# Fitting a nanobody to an acidic patch on a cupredoxin

A glutamate on one of the target's helices lies within reach of two nanobody loops at once. More glutamates surround it, and a neighboring loop offers a phenylalanine, a methionine and a histidine. The target is a cupredoxin family protein from Rhizobiaceae, and the sequence may be just one domain of it.

Target sequence: MLKQLWTTALALSLLSATALAHDHQHGVAPVQDEVMLGVPGDASDVSETVVISMKETPEGGMLFEPAIVSAKAGETLRLLLRNNGETDHEFILAGPEELEEHREMMKEFPDMHHEDANSIRLAPGSSGEIIWKFGQSGSIDFACLIPGHYEAGMHGRVDIGAK

Starting nanobody: QVQLQESGGGLVQAGGSLRLSCAVSGIEGVPRYMYWYRQAPGKQRELVAIITRSRNPNYADSAKGRFTISRDNTKNTVYLQMDNLKPEDTAVYYCNALVRGEQYWGQGTQVTVSS

Predicted starting complex, target first:
Amino acid sequence: MLKQLWTTALALSLLSATALAHDHQHGVAPVQDEVMLGVPGDASDVSETVVISMKETPEGGMLFEPAIVSAKAGETLRLLLRNNGETDHEFILAGPEELEEHREMMKEFPDMHHEDANSIRLAPGSSGEIIWKFGQSGSIDFACLIPGHYEAGMHGRVDIGAK
Amino acid sequence: QVQLQESGGGLVQAGGSLRLSCAVSGIEGVPRYMYWYRQAPGKQRELVAIITRSRNPNYADSAKGRFTISRDNTKNTVYLQMDNLKPEDTAVYYCNALVRGEQYWGQGTQVTVSS
């Protein structure tokens, strides 16, 4: 019998979850964090491309460079991700609840991963992109949640300013 | 309370197909991650497939090319289409959902593949 449960310290949110616009098959209400997080963007709406490097340091750290990205509310950015390191890395842009759920999944299944409109896993030397239309003013985190990588420093954020 | 109910298991000859279903109830919205696991007699439970809310699938090596996970978010139901079944696929198949950091399990459905 599998062990049930991993995490307990999660603060309970009472929000109704709904599917994002990218997943639009109908019926299920959209995810509430579209207002804060944003939605998958349209390539024709991209205002700027931001290059983000993924790498390891000689001291054994791991990082995104830059670790802080600026966007305007409602702006669509192309996030061009380049793995300049020697190991697999991940980029996931998400709110706290999604990051925690992803972290728990990755602890149990570190070699299984998925791609979605807000996340990508890259082998050494490869590149990929996420096109994202940001929501309202605030701050949204991104991370690599391959086990050990976040703890080695591999996280950052997007600061969303006024239009 | 979140509840998961599997169905669709049964006896099938090698080379055959089965489609498993898992209905989720007791939740607002749909789970971000849905999983199929299996447990053969005398073995540990193992992951077969995962699907995200956006319907992006991932598979264990033993399932690639033969099994297809899908979901219908309007019915809050996940499916496992199993084709070209082999005797080594014989197991109890479990549905699992990760909801707000907690895993919820169904009771399982038996799949038996005869040679």

The structures and binding effects described here all come from computation, and none from measurement. Numbering runs sequentially along each chain, without an antibody scheme.

That central glutamate is the target's Glu101, initially met by the binder's CDR1 and CDR3 loops. CDR2 reaches the target's loop from Met112 to Asp116, while the framework rests against its Phe109. Each design below changes the current lead, the best binder so far, and is compared with it.

## Gly29Asn, Arg53Tyr and Ser54Thr

What do larger residues at 29 and 54 do alongside a tyrosine at 53? The design is predicted to bind worse and has no reliable pose. Of the original residues, only Ser54 holds a steady contact, a hydrogen bond to the target's Asp116. No single change can be blamed, and the starting design remains the lead.

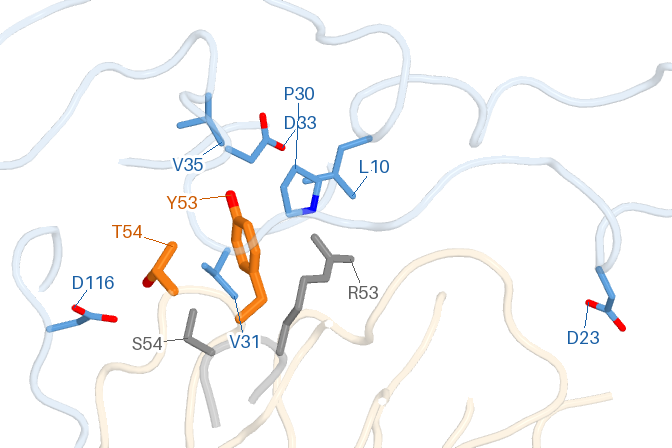
Arg53Tyr and Ser54Thr near the target's Val31, Asp33 and Asp116, with old side chains gray, new ones orange and target residues blue. Throughout, dashed lines are the polar contacts of just the one model drawn; the description keeps to bonds found in a majority of the models.

## Arg32Phe

Can phenylalanine replace an arginine facing glutamates? The change is expected to enhance affinity, and it becomes the current lead. Arg32 in CDR1 forms salt bridges with the target's Glu98 and Glu101. In a shifted pose, Phe32 lies against both of them and Glu97, and its backbone hydrogen-bonds to Glu101. Glutamate has a nonpolar stem behind its charge, and covering those stems may be worth more here than exposed salt bridges.

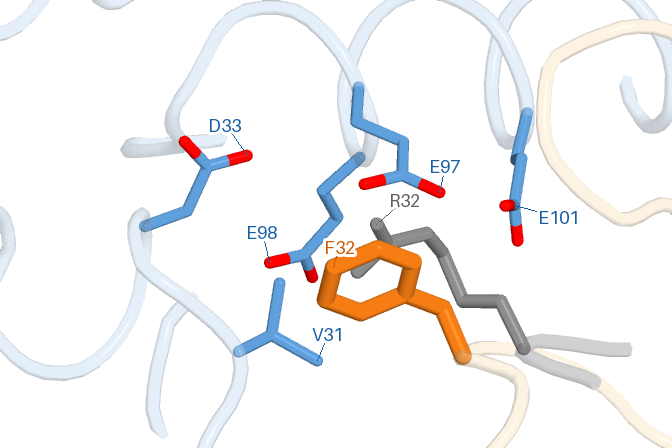
Arg32Phe with the target's Glu97, Glu98 and Glu101.

## Asn56Gly

What if CDR2 gives up a side chain at 56? Predicted binding is far worse, so Asn56 stays. The asparagine hydrogen-bonds to the backbone of the target's Glu115, whereas the glycine variant finds no dependable pose. Glycine removes the amide and adds flexibility, either of which could unsettle the loop.

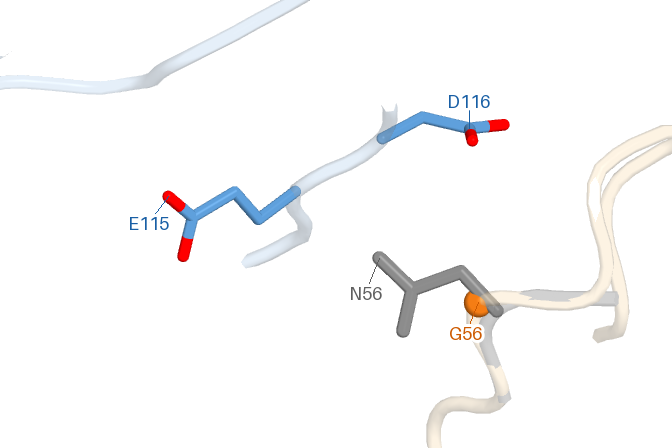
Asn56Gly, overlaid on the earlier pose, beside the target's Glu115 and Asp116.

## Gly29Leu, Phe32Arg and Leu98Ile

How does arginine at 32 fare with two aliphatic replacements? The trio is expected to reduce affinity sharply and is dropped. Gly29 has no steady contact, but Phe32 covers three target glutamates and Leu98 in CDR3 leans on the target's Glu101 and Glu104. Losing the ring probably contributes, although the new pose is too uncertain to show how.

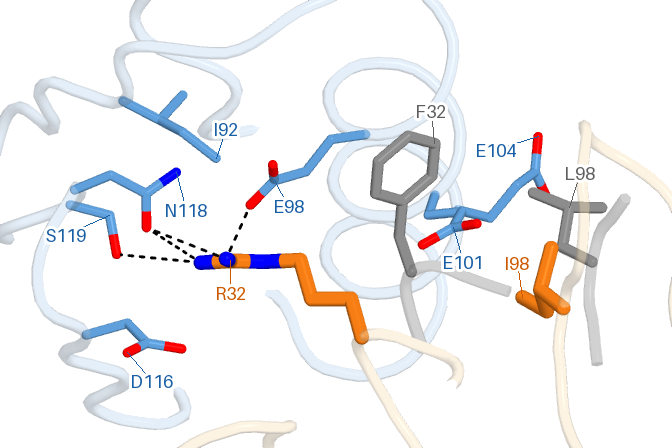
Phe32Arg and Leu98Ile with the target's Glu98, Glu101 and Glu104.

## Asn58Tyr and Val99Arg

What comes of a ring in CDR2 and another charge in CDR3? This pair is predicted to bind better, and both changes enter the lead. Val99 only grazes the target's Glu101, while Arg99 forms salt bridges with Glu97 and Glu101. Tyr58 keeps the asparagine's contact with the target's Met112 but loses its hydrogen bond to the His113 backbone. The salt bridges are an appealing explanation, though neither change is tested alone.

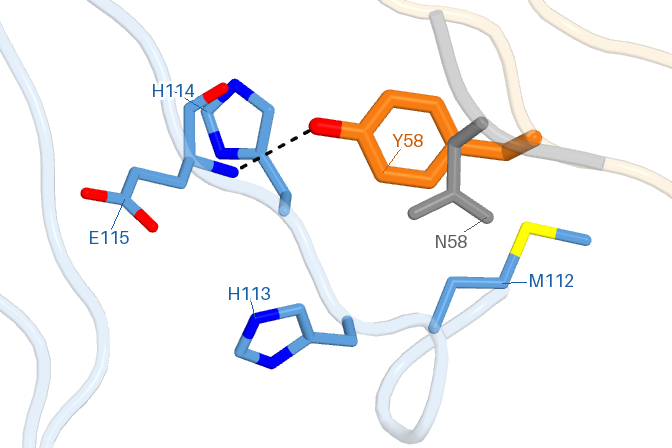
Asn58Tyr beside the target's Met112, His113 and His114.

## Tyr33Leu, Arg53Thr and Asn56Val

Does the interface accept three smaller or less polar residues? Expected affinity falls steeply, no pose is trustworthy, and the lead stands. Tyr33 in CDR1 nestles against the target's Glu101, His102 and Met105, hydrogen-bonding to His102. Asn56 bonds to the target's Asp116 and Glu115 backbone, while Arg53 merely brushes its Val31. Leucine and valine cannot make side-chain hydrogen bonds, which may explain the loss.

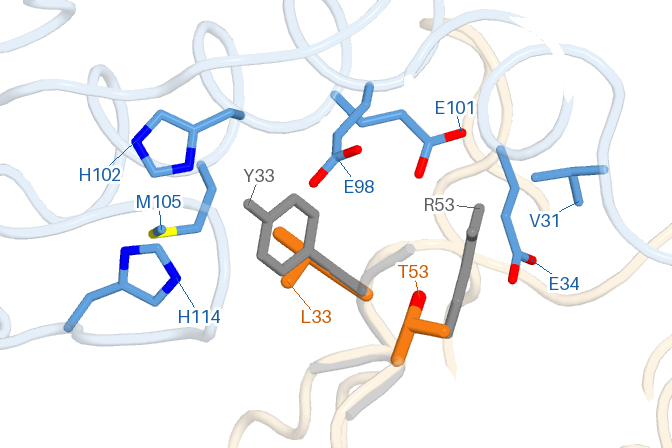
Tyr33Leu and Arg53Thr, overlaid on the earlier pose, near the target's Val31, Glu101, His102 and Met105.

## Ser54Thr and Tyr58Asn

What happens with threonine at 54 and asparagine restored at 58? The design is predicted to bind worse and is set aside. Thr54 keeps the hydrogen bond to the target's Asp116, Asn58 still meets its Met112, and Arg53 even gains a salt bridge with its Glu34. These contacts do not explain the decline.

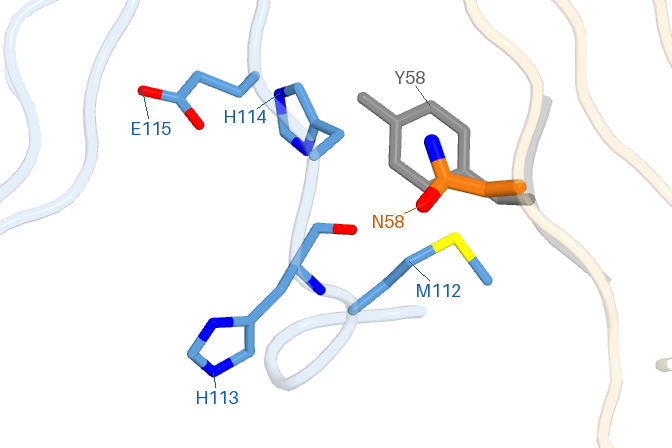
Tyr58Asn beside the target's Met112 and His113.

## Phe32Leu, Arg53Ser and Leu98Met

Can leucine stand in at 32, with serine at 53 and methionine at 98? Together they are expected to reduce affinity greatly, and none is kept. Phe32 and Leu98 both press on the target's glutamate-rich helix, which Arg53 does not engage at this stage. Leucine may lack the broad face needed at 32, but without a credible pose that is a guess.

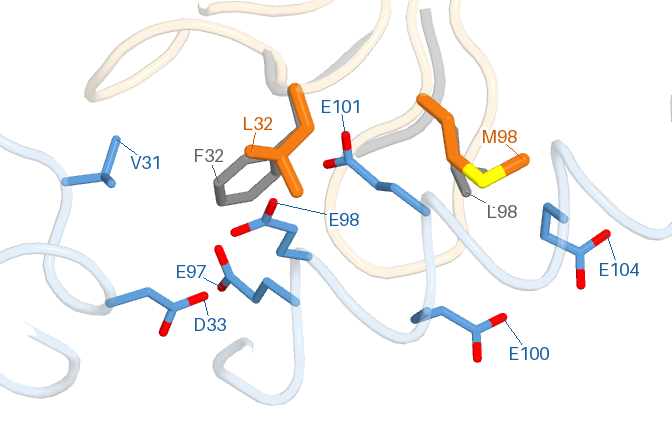
Phe32Leu and Leu98Met, overlaid on the earlier pose, with the target's Glu97, Glu98, Glu101 and Glu104.

## Gly29Phe, Phe32Arg and Arg99Tyr

What if arginine moves to 32 and rings go to 29 and 99? The result is predicted to bind much worse, leaving the lead unchanged. Phe29 gains contact with the target's Val31, and Arg32 pairs with its Asp33, Glu98 and Glu101. However, the backbone bond from 32 disappears, and Tyr99 hardly reaches Glu101 where Arg99 had two salt bridges. The placement of charge seems to matter more than its mere presence.

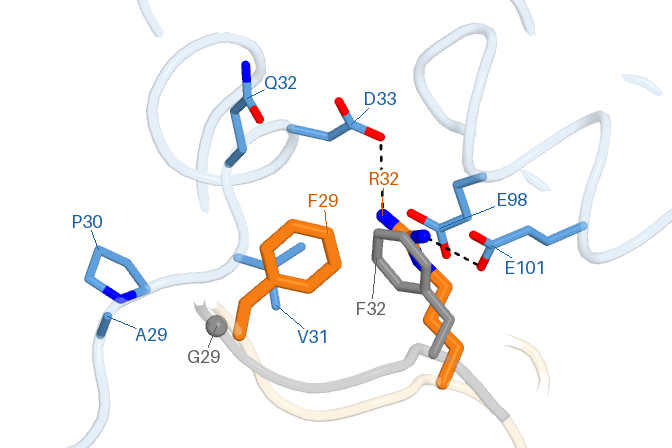
Phe32Arg and Gly29Phe with the target's Val31, Asp33, Glu98 and Glu101.

## Tyr33Arg and Tyr58Met

How do flexible chains compare with two tyrosines? Predicted binding is much weaker, with no convincing pose, so both tyrosines stay. Methionine could plausibly cover the target's Met112 as Tyr58 does. Arginine, despite the acidic surroundings, may fit poorly where Tyr33 meets the target's His102 and Met105.

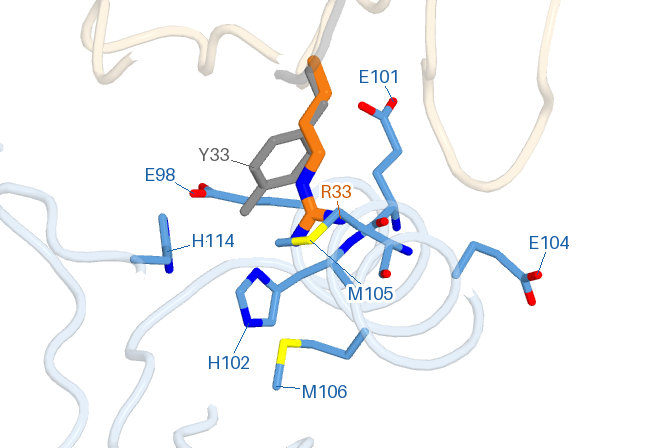
Tyr33Arg, overlaid on the earlier pose, among the target's Glu101, His102 and Met105.

## Phe32His, Tyr33Ser and Tyr58Gln

Will smaller polar residues serve at three aromatic positions? This design is expected to reduce affinity severely and is discarded. It cannot be placed with confidence. The original rings cover the target's helical glutamates, Met105 and Met112, so the replacements probably sacrifice considerable nonpolar contact.

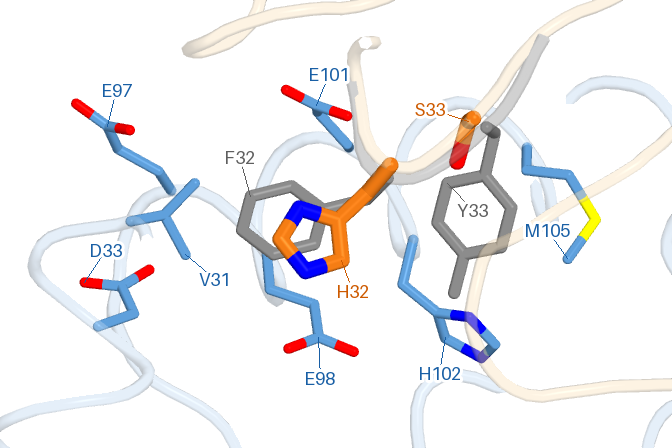
Phe32His and Tyr33Ser, overlaid on the earlier pose, with the target's Glu98, Glu101, His102 and Met105.

## Arg99Leu and Arg100Tyr

What follows when both CDR3 arginines become neutral? The binder is predicted to bind far worse, and the lead keeps them. Both form salt bridges with the target's Glu97, and Arg99 also pairs with its Glu101. Leu99 and Tyr100 only skim this patch. New polar contacts from Tyr37 and Arg53 apparently fail to compensate, suggesting that CDR3 needs some positive charge.

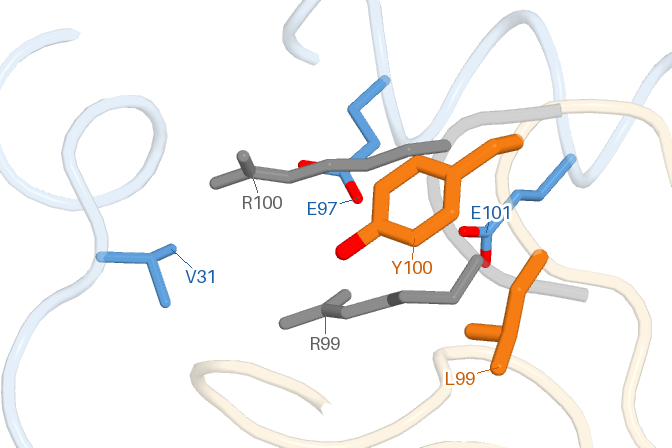
Arg99Leu and Arg100Tyr near the target's Glu97 and Glu101.

## Val30Ile

Does one extra carbon in CDR1 matter? Expected affinity is essentially unchanged, and the lead stays as it is. Val30 scarcely touches the target's Val28 and Ile30 has no steady partner, consistent with a position at the edge of the interface.

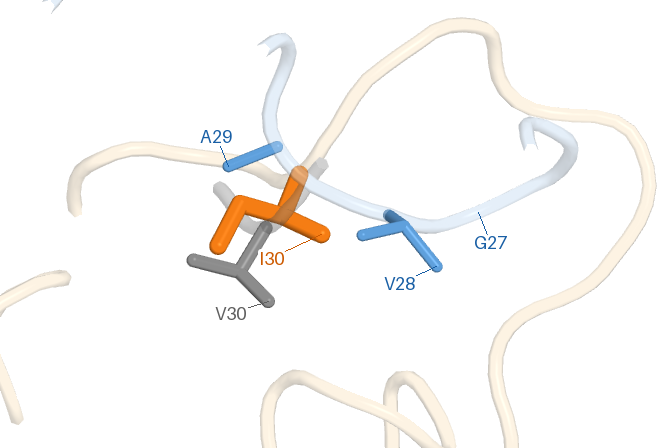
Val30Ile near the target's Gly27, Val28 and Ala29.

## Val30Ile, Thr52Arg and Leu98Arg

What if that isoleucine arrives with two arginines? The combination is expected to enhance affinity, and all three changes carry forward. Arg98 keeps leucine's contact with the target's Glu104, leaves Glu101 and adds a salt bridge to Glu108. Arg52 trades threonine's hydrogen bond to the target's Asp116 for glancing contacts, and Ile30 remains unengaged.

As the pose shifts, framework Tyr37 bonds to the target's Glu108 and the Tyr33 backbone to its Glu101, while Asn56 lets go of Asp116 and Arg99 of Glu101. Arg98 is a plausible contributor, but its effect is not isolated.

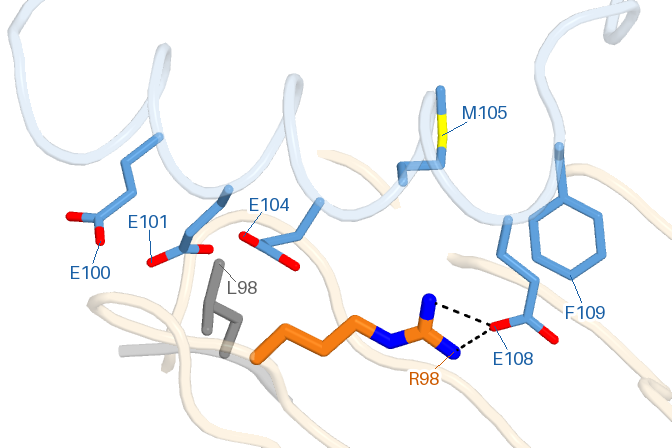
Leu98Arg with the target's Glu101, Glu104 and Glu108.

## Tyr33Leu and Tyr58His

Can leucine and histidine do the tyrosines' work? Predicted binding is far worse, and neither is adopted. His58 still meets the target's Met112. Leu33 keeps the backbone bond and the contacts with the target's Glu101 and Met105, but loses His102 entirely. Every replacement at 33 has come with a large predicted loss, though always alongside other changes, hinting that tyrosine's ring and hydroxyl suit this spot.

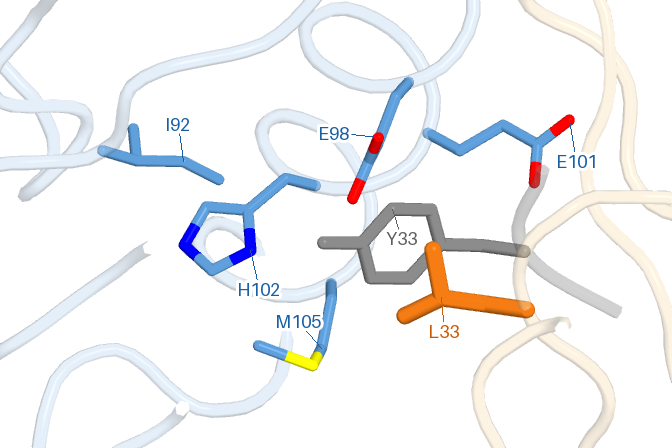
Tyr33Leu with the target's Glu101, His102 and Met105.

## Tyr35Glu, Arg52Asn and Tyr58Trp

How do an acid, an amide and a larger ring combine? They are expected to reduce affinity, so the lead holds. Trp58 spreads from the target's Met112 onto Phe109, Asp111 and His114, and Asn52 hydrogen-bonds to its Asp116. But Glu35 largely loses tyrosine's contact with the target's Met105 and brings negative charge toward an acidic surface. The shifted pose also breaks bonds from binder residues 32, 33 and 37 to the helix, perhaps outweighing the gains in CDR2.

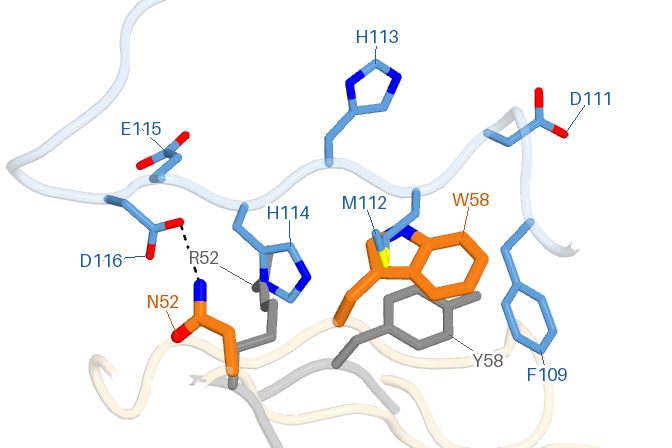
Tyr58Trp and Arg52Asn along the target's Phe109, Met112, His114 and Asp116.

## Phe32Trp, Arg52Phe and Arg100Tyr

What does more aromatic surface in all three loops do? This design is predicted to bind better and takes over as the lead. Trp32 leaves the target's Glu97 and reaches Pro30 and Glu34, while retaining Glu98 and Glu101. Phe52 settles against the target's Met112 and His114, which arginine engaged weakly at best. Tyr100 gives up the salt bridge to the target's Glu97 but keeps a backbone bond to its Glu100.

In the shifted pose, the backbones of binder residues 53 to 55 all bond to the target's Asp116. The changes share the credit, and losing Arg100 may be tolerable now because Arg98 and Arg99 remain.

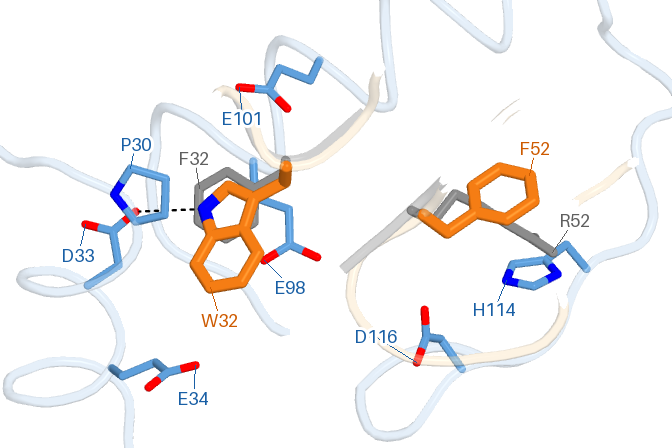
Phe32Trp and Arg52Phe, with the old binder overlaid on the new pose, near the target's Pro30, Glu34, Glu101 and His114.

## Asn56Lys

Does lysine suit a position near the target's Glu115? The change is expected to reduce affinity and is not kept. Asn56 now only brushes the target's His114 and Glu115, and Lys56 finds no steady partner. The pose moves, pulling Arg55 off the target's Ala117. As with glycine and valine, the replacement may disturb a loop shape that asparagine supports.

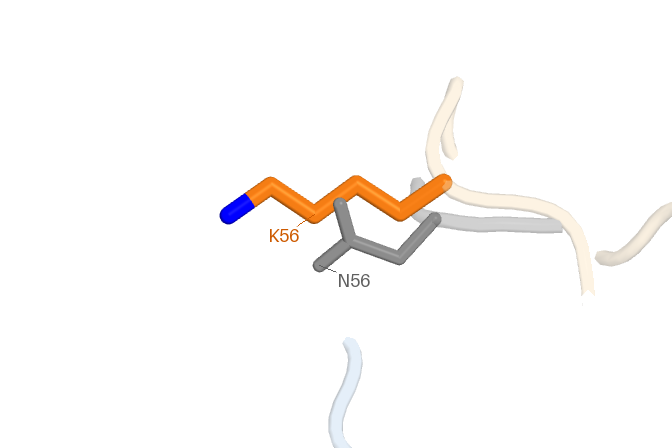
Asn56Lys, with the old binder overlaid on the new pose and no target residue near enough to draw.

## What this target wants

The best design carries Val30Ile, Arg32Trp, Thr52Phe, Asn58Tyr, Leu98Arg, Val99Arg and Arg100Tyr. It is predicted to bind far better than the start, with a confidently modelled interface.

Final nanobody: QVQLQESGGGLVQAGGSLRLSCAVSGIEGIPWYMYWYRQAPGKQRELVAIIFRSRNPYYADSAKGRFTISRDNTKNTVYLQMDNLKPEDTAVYYCNARRYGEQYWGQGTQVTVSS

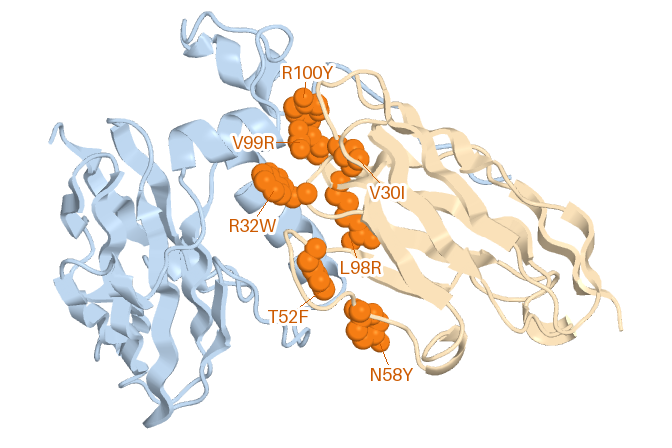
The final complex, with the target pale blue, the binder pale orange and side chains that differ from the start as orange spheres.

The predictions favor a large aromatic at binder position 32, against the target's Glu98 and Glu101, and tyrosine at 33, reaching its His102 and Met105. Rings at 35, 52 and 58 cover the target's Met105, Met112 and His114, with Leu47 and Ile50 against its Phe109. Arginines suit 98 and 99, facing the target's Glu108 and Glu101, and Tyr37 adds a hydrogen bond to Glu108. CDR2 fares best with Ser54 bonding to the target's Asp116 and asparagine at 56.

Much of this evidence comes from grouped changes. With that caution, the predictions argue against shrinking the rings at 32 and 33, placing an acid at 35, replacing Asn56 or stripping CDR3 of its arginines. They favor positive charge where it can reach a specific glutamate, with aromatic packing across much of the remaining site.